User: The target is (p)ppGpp synthetase from Orientia tsutsugamushi.

Target sequence: MNQDKVELLLIKLLDRLNNIKTIFIKPAKRRQEIILETQQEFIPLAEYLKLPKIAIELNKYCELYAT

Starting antibody Fv, numbered sequentially along each chain: VH: EVQLVESGGGLVQPGGSLRLSCAASGFTISNYNMNWVRQAPGKGLEWVGEISRKKDSLTTHYAESVKGRFTISRDDSKNSLYLQMNSLKTEDTAVYYCARALKLKISGIPFYLNVEPWGQGTTVTVSS VL: DIVMTQTPLSLSVTPGQPASISCKSSQSLLDSNGENVLNWVLQKPGQSPQRLIYEASNRDSGVPDRFSGSGSGTDFTLKISRVEAEDVGVYYCMQSLGLLTFGQGTKLEIK

Predicted complex (target, then binder):
Amino acid sequence: MNQDKVELLLIKLLDRLNNIKTIFIKPAKRRQEIILETQQEFIPLAEYLKLPKIAIELNKYCELYAT
Amino acid sequence: EVQLVESGGGLVQPGGSLRLSCAASGFTISNYNMNWVRQAPGKGLEWVGEISRKKDSLTTHYAESVKGRFTISRDDSKNSLYLQMNSLKTEDTAVYYCARALKLKISGIPFYLNVEPWGQGTTVTVSS
Amino acid sequence: DIVMTQTPLSLSVTPGQPASISCKSSQSLLDSNGENVLNWVLQKPGQSPQRLIYEASNRDSGVPDRFSGSGSGTDFTLKISRVEAEDVGVYYCMQSLGLLTFGQGTKLEIK
């Protein structure tokens, strides 16, 4: 089950990375919710999975769209 | 590299107070639940208490042996965890460690990922 | 609180021989994703605790493959296939599904 859990978490991480690039389309309240969740849950997840380049990229988009 | 460094230990008389600090480097504690764990001389590891993330309302829990006497706090802007110890007893003599725990909520689902790293410890001696 | 019970509390092992440590929890350690939230920690003499195994069976970085963890639910085992002198210390099982709790520790010594 550890392999399946890691694969699931990686898929969710990559999904978030893809989706955060286009959050400018969303209403401001929704953008802030996505940014907050990304900072609080997905960036630590990327660090846990030992993917620091993804963590850096996620943070770049969080800062870009935070206004 | 990820590090935790405890400080503030020392010799104190029963009934006294002491404040321990845990400084984190190489990561941001704001994303982690933080824990204090202690080890009395010649004894096993004993959990002391935890504090949740600010987003999780800074909820604290304590072992019965310290409840009402110890207070855990955190200062995320200083990347630091604290343990205020009051009404100290000889039974509180121990090496005190801090440790982080990663508990995440991904797409609404809780994940309990990790307890690591451990600090090197700071020694508290409560003696008359 | 989840009670963790370790056996044996002490082992004396000839170098090159296997060792086995049991850990039982008072409640299942399976989380909602089917993962066992169980760690094995080694404290070498004079050192702070260091994680060996996480999620019951995953070796931490730099941990030799002679260490293996197994089990699920409430019953867990740490095995050392061939004990070496550097393996001396106290082994703790620890759960982090709820509030952190530890087994009593198993002291491993060389005969």

Advisor: The structures and outcomes discussed here are all computed predictions, unverified by measurement.

User: What's the verdict on heavy-chain L113->W?

Advisor: Favourable: predicted binding improves. In CDR-H3, leucine rests against target Y48. Tryptophan keeps that contact and also reaches target K5 and L9, so its broad ring probably covers more nonpolar surface. This mutant becomes the parent sequence.

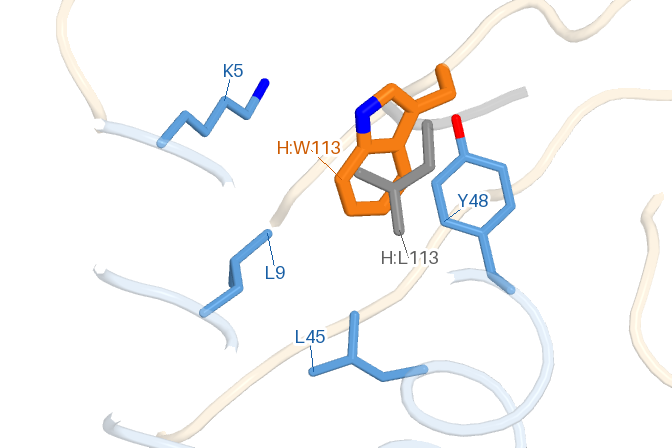
Heavy-chain L113->W beside target K5, L9, L45 and Y48, with the old side chain gray, the new one orange and target residues blue. Dashes in these pictures mark polar contacts in a single prediction; the text goes by what most predictions agree on, which may be fewer bonds.

User: Were the binder to carry heavy-chain L58->Y, how would it fare?

Advisor: Likely worse than the parent sequence, which is retained. Neither residue at this CDR-H2 position touches the target consistently, so the contacts don't explain the drop.

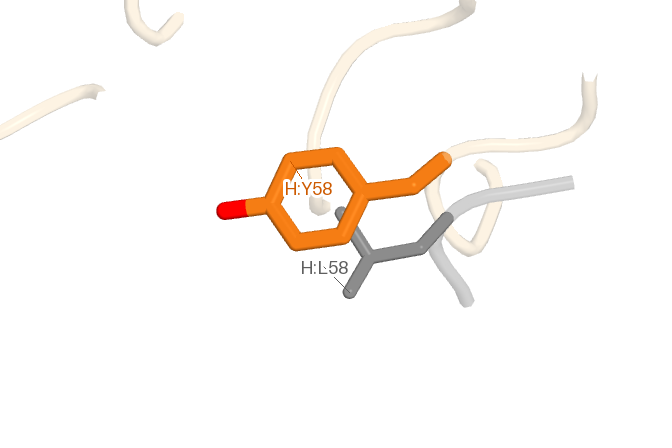
Heavy-chain L58->Y, with no target residue near enough to draw.

User: Would the heavy-chain L104->I mutant bind more weakly or more strongly?

Advisor: More weakly, the prediction says, so leucine stays. This CDR-H3 leucine lies against target P44 and L45, whereas the mutant cannot be placed reliably on the target. Isoleucine is equally greasy but branches closer to the backbone, which may spoil the fit.

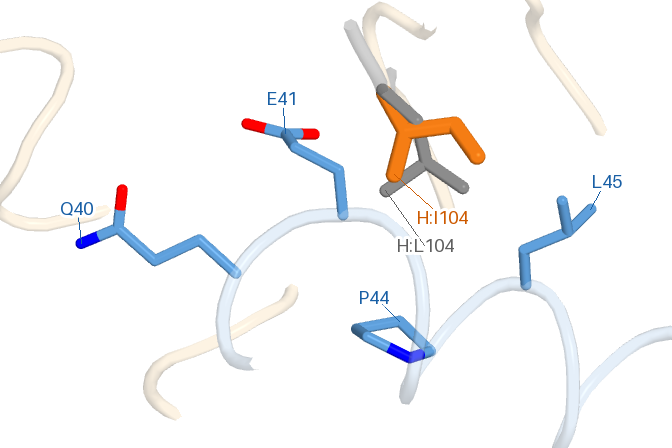
Heavy-chain L104->I with target Q40, E41, P44 and L45.

User: What's the verdict on heavy-chain W113->Y?

Advisor: Unfavourable, with weaker binding expected. Tyrosine keeps target Y48 but gives up target K5 and L9. Light-chain E55 gains contacts with target M1, apparently too little to replace the larger ring's reach. Tryptophan stays.

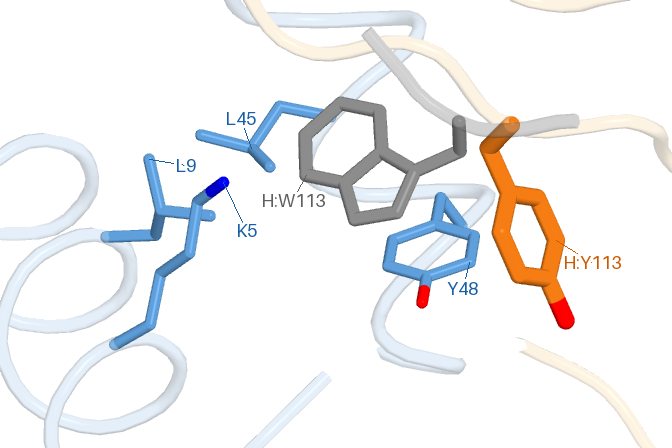
Heavy-chain W113->Y with target K5, L9, L45 and Y48.

User: How would a binder carrying heavy-chain K105->H fare?

Advisor: Likely on par with the parent sequence, which keeps lysine. Both residues hydrogen-bond to target E41 through the CDR-H3 backbone, which may be why changing the side chain matters little.

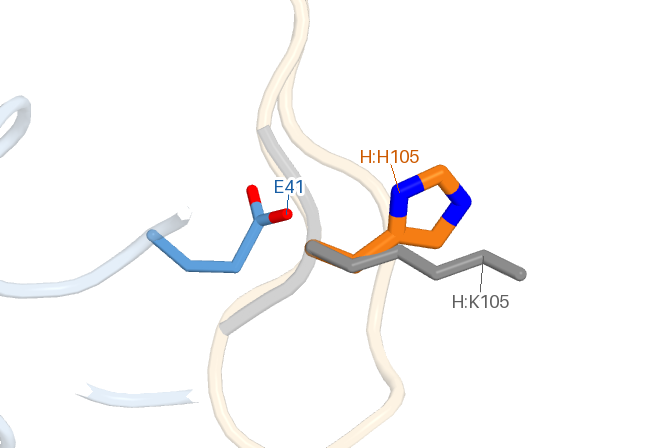
Heavy-chain K105->H beside target E41.

User: Would heavy-chain Y32->G weaken binding or strengthen it?

Advisor: Weaken it greatly, by prediction, and the swap is dropped. This CDR-H1 tyrosine only grazes target Y48, yet the glycine mutant has no dependable modelled placement. So light a contact hardly explains the loss. The ring may support the binding loops, or glycine may make the backbone too flexible.

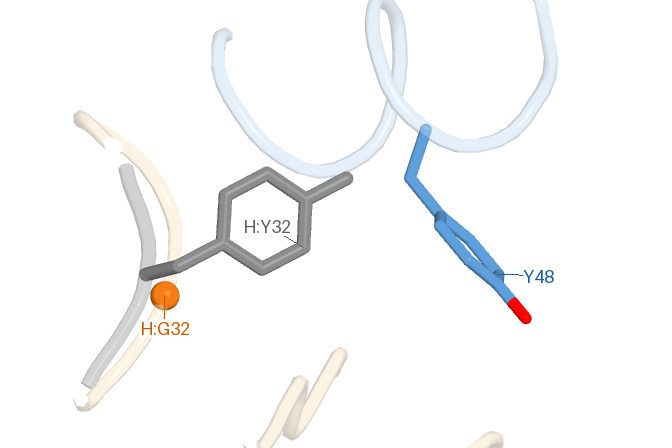
Heavy-chain Y32->G laid onto the parent sequence's pose, beside target Y48.

User: What's the verdict on light-chain E55->P?

Advisor: Unfavourable: modelled binding weakens, so glutamate stays. In CDR-L2 it forms a salt bridge with target K5. Proline touches target N2 instead, and light-chain N58 now does too, but these contacts probably cannot replace the charge pairing. Proline may also constrain the loop.

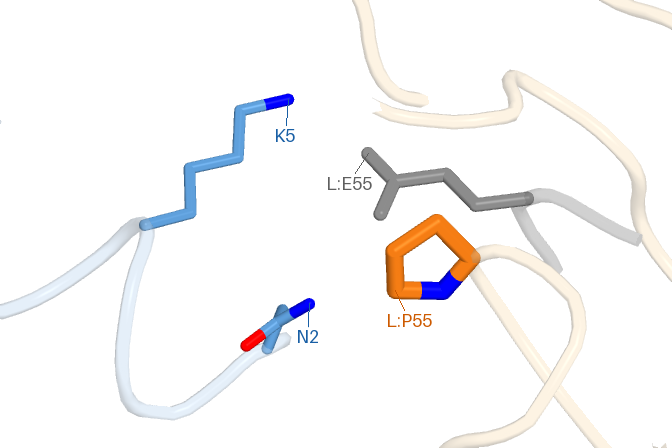
Light-chain E55->P with target N2 and K5.

User: Were the binder to carry heavy-chain K55->A, how would it compare?

Advisor: Likely better than the parent sequence, and the swap is carried forward. Both residues at this CDR-H2 position touch target Q40. Lysine's salt bridge to target E41, seen in the starting design, is already absent in the parent sequence, so the long charged side chain may offer little. Heavy-chain Y112 also gains a backbone hydrogen bond to target K5, which could contribute.

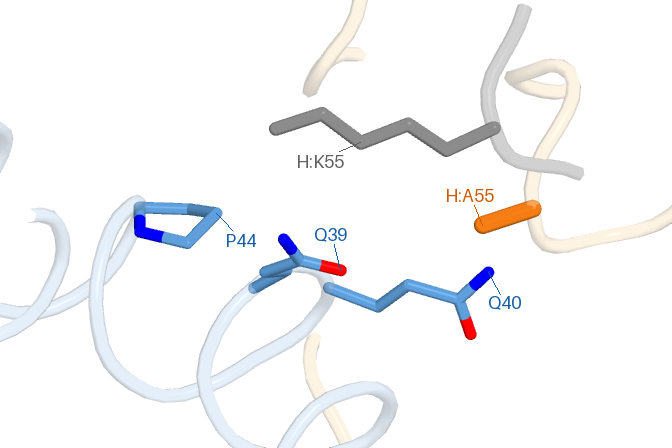
Heavy-chain K55->A with target Q39, Q40 and P44.

User: Would the heavy-chain L104->N mutant be a weaker binder or a stronger one?

Advisor: Far weaker, as computed, so it is set aside. Leucine covers target P44 and L45, while asparagine yields no trustworthy bound arrangement. A polar amide is probably a poor match for that nonpolar patch, despite its similar size.

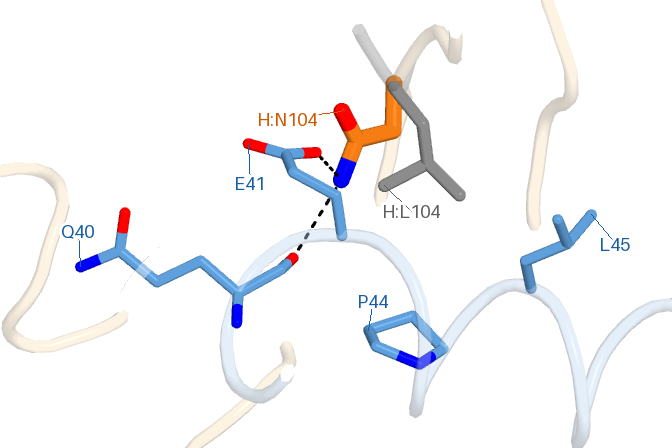
Heavy-chain L104->N with target Q40, E41, P44 and L45.

User: What's the verdict on heavy-chain I106->L?

Advisor: Unfavourable, with weaker predicted binding. This CDR-H3 isoleucine nestles among target L9, K12, E41, F42 and L45. Leucine retains all but L9, suggesting that the site is sensitive to shape as well as hydrophobicity. Isoleucine stays.

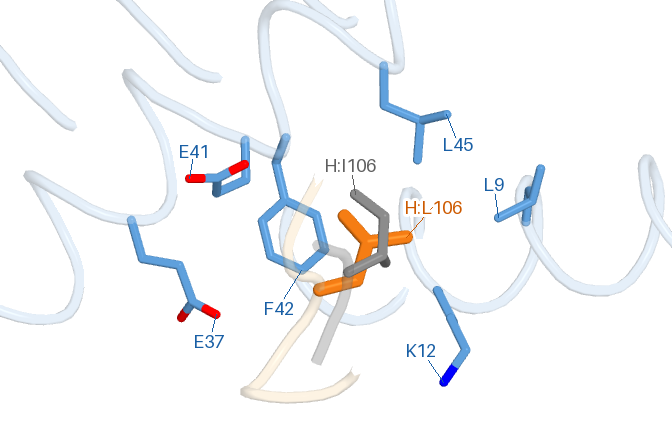
Heavy-chain I106->L with target L9, K12, E41, F42 and L45.

User: How would heavy-chain L104->I fare now that the parent sequence has heavy-chain A55?

Advisor: Likely worse again, so leucine remains. This time the mutant can be placed: isoleucine keeps target L45 but trades target P44 for E41. Its branching seems to shift it off part of the nonpolar patch.

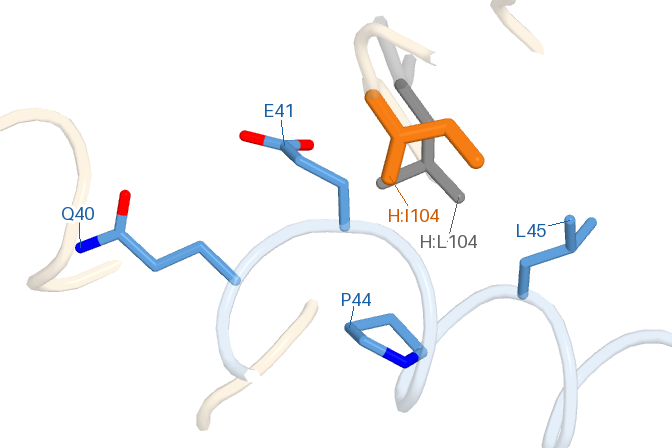
Heavy-chain L104->I beside target Q40, E41, P44 and L45.

User: Would heavy-chain N31->Y make binding weaker or stronger?

Advisor: Stronger, in the prediction, and this mutant becomes the parent sequence. In CDR-H1, asparagine touches target P44 and hydrogen-bonds to target E47. Tyrosine gives up that bond and lies against both residues, while heavy-chain T28 picks up hydrogen bonds to target E47 and light-chain E35 gains contact with target N2. The benefit may come from covering more surface while the target's glutamate still has a polar partner.

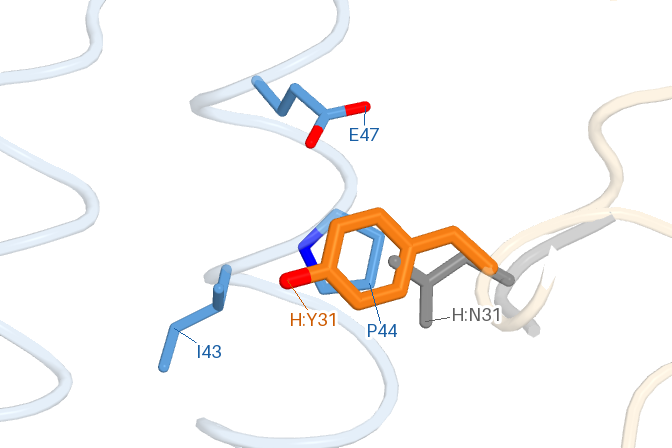
Heavy-chain N31->Y with target I43, P44 and E47.

User: What's the verdict on heavy-chain F27->I?

Advisor: Unfavourable: binding is expected to weaken, so phenylalanine stays. Either residue only brushes target E47. Heavy-chain Y32 gains a hydrogen bond to that glutamate and light-chain E55 loses contact with target M1, which leaves the cause unclear. The ring may help shape CDR-H1.

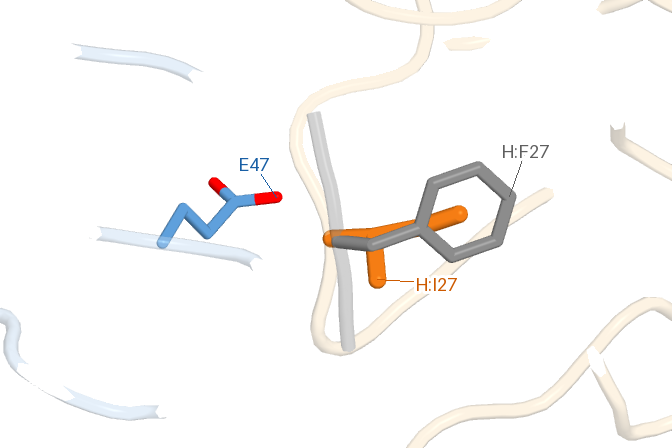
Heavy-chain F27->I beside target E47.

User: Were the binder to carry heavy-chain F111->V, how would it fare?

Advisor: Likely level with the parent sequence, which is kept. In CDR-H3, phenylalanine spans target K5, L8 and L9, while valine reaches only L9. Heavy-chain S107 and Y112 lose their backbone hydrogen bonds to the target, and heavy-chain W113 leaves target M1. New contacts may compensate: heavy-chain R100 meets target Y48, heavy-chain I109 meets target L8, and the backbone of heavy-chain P110 hydrogen-bonds to target K5.

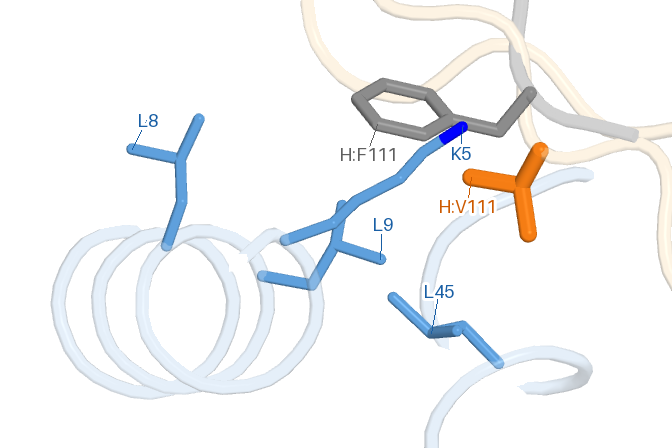
Heavy-chain F111->V with target K5, L8, L9 and L45.

User: Would the heavy-chain Y31->F mutant bind more weakly or more strongly?

Advisor: Probably neither; predicted binding is roughly equal, and tyrosine stays. Phenylalanine keeps target P44 and E47 and adds target I43. That suggests the ring matters more than the hydroxyl.

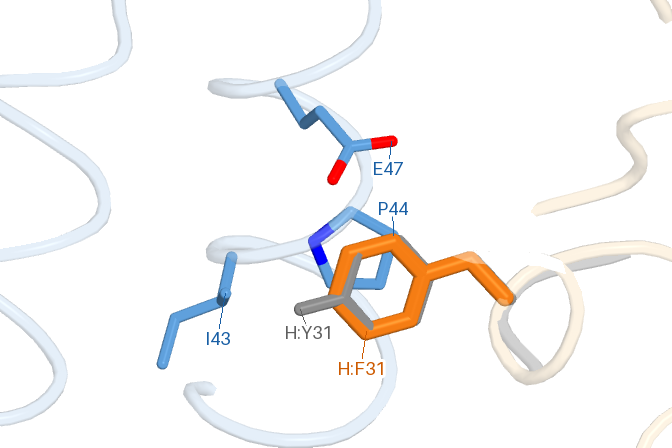
Heavy-chain Y31->F with target I43, P44 and E47.

User: What's the verdict on heavy-chain I106->A?

Advisor: Unfavourable, with weaker computed binding, so isoleucine is kept. Alanine touches only target F42, losing L9, K12, E41 and L45, and probably leaves the site underfilled. Heavy-chain W113 also loses target L45, and hydrogen bonds disappear between heavy-chain Y112 and target K5 and between light-chain E35 and target N2.

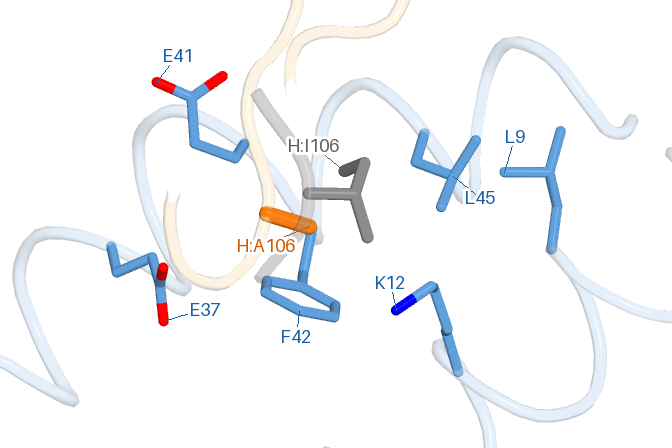
Heavy-chain I106->A with target L9, K12, E41, F42 and L45.

User: How would a binder with heavy-chain S107->V compare?

Advisor: Likely worse than the parent sequence, so serine stays. Its backbone hydrogen-bonds to target E37, whereas valine merely skims target K12 and E37. Heavy-chain I109 takes over target L9 and K12 from heavy-chain I106. Heavy-chain N114 gains a hydrogen bond to target Y48, but heavy-chain Y112 loses its bond to target K5. The branched side chain may push CDR-H3 into a less suitable shape.

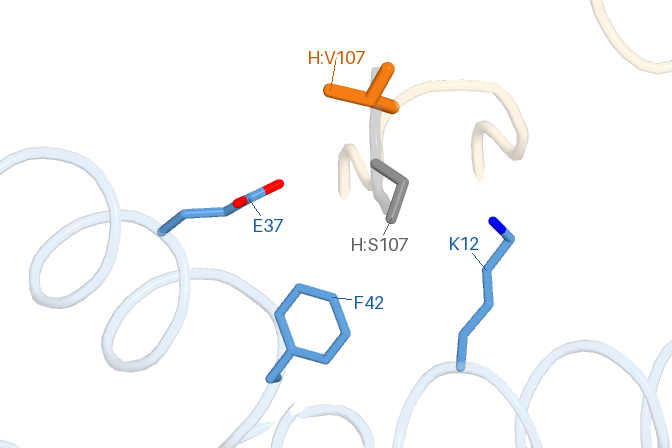
Heavy-chain S107->V with target K12, E37 and F42.

User: Would light-chain N36->S weaken binding or strengthen it?

Advisor: Probably neither; modelled binding is about equal, and the swap isn't kept. Neither residue at this CDR-L1 position holds a lasting contact with the target. Light-chain E35 loses some contact with target N2, at no apparent cost.

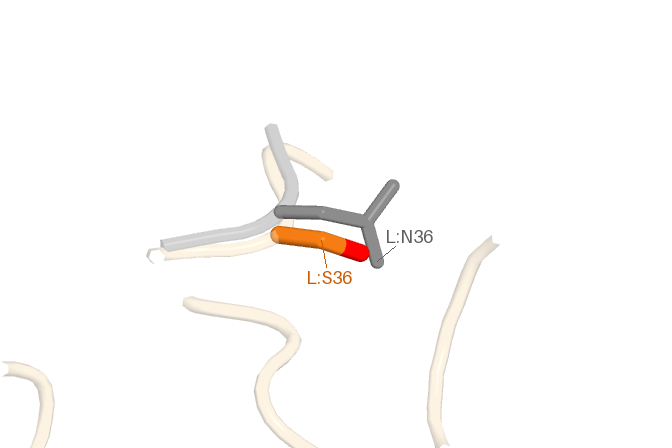
Light-chain N36->S, with no target residue near enough to draw.

User: Which design comes out best overall?

Advisor: The one carrying heavy-chain L113->W, K55->A and N31->Y. It is predicted to bind far better than the starting design, with a confidently modelled interface.

Final sequence: VH: EVQLVESGGGLVQPGGSLRLSCAASGFTISYYNMNWVRQAPGKGLEWVGEISRKADSLTTHYAESVKGRFTISRDDSKNSLYLQMNSLKTEDTAVYYCARALKLKISGIPFYWNVEPWGQGTTVTVSS VL: DIVMTQTPLSLSVTPGQPASISCKSSQSLLDSNGENVLNWVLQKPGQSPQRLIYEASNRDSGVPDRFSGSGSGTDFTLKISRVEAEDVGVYYCMQSLGLLTFGQGTKLEIK

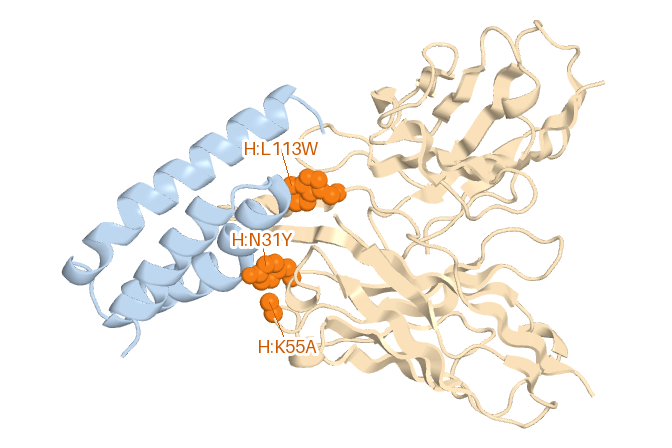
The whole final complex, with the target pale blue, the binder pale orange and side chains that differ from the start as orange spheres.

User: What does this target want from a binder?

Advisor: The predictions favour a hydrophobic CDR-H3 shaped to the target's helices. In the heavy chain, that means leucine at 104 against target P44 and L45, isoleucine at 106 among target L9, F42 and L45, and tryptophan at 113 reaching from target K5 and L9 to Y48. They also favour an aromatic ring at heavy-chain 31, over target P44 and E47, and small alanine over lysine at heavy-chain 55.

Polar contacts surround this core in the modelled complex. Light-chain E55 pairs with target K5, heavy-chain R53 pairs with target E41, heavy-chain T28 hydrogen-bonds to target E47, and the CDR-H3 backbone hydrogen-bonds to target K5, E37 and E41. Heavy-chain 105 and 111 and light-chain 36 tolerate the swaps tried.

The predictions argue against changing the branching at heavy-chain 104 or 106, making 104 polar, shrinking 106 or 113, or putting valine at 107, and against replacing light-chain E55 with proline. They also favour keeping heavy-chain F27, Y32 and L58, where the swaps tried do harm even though these residues have little or no contact with the target.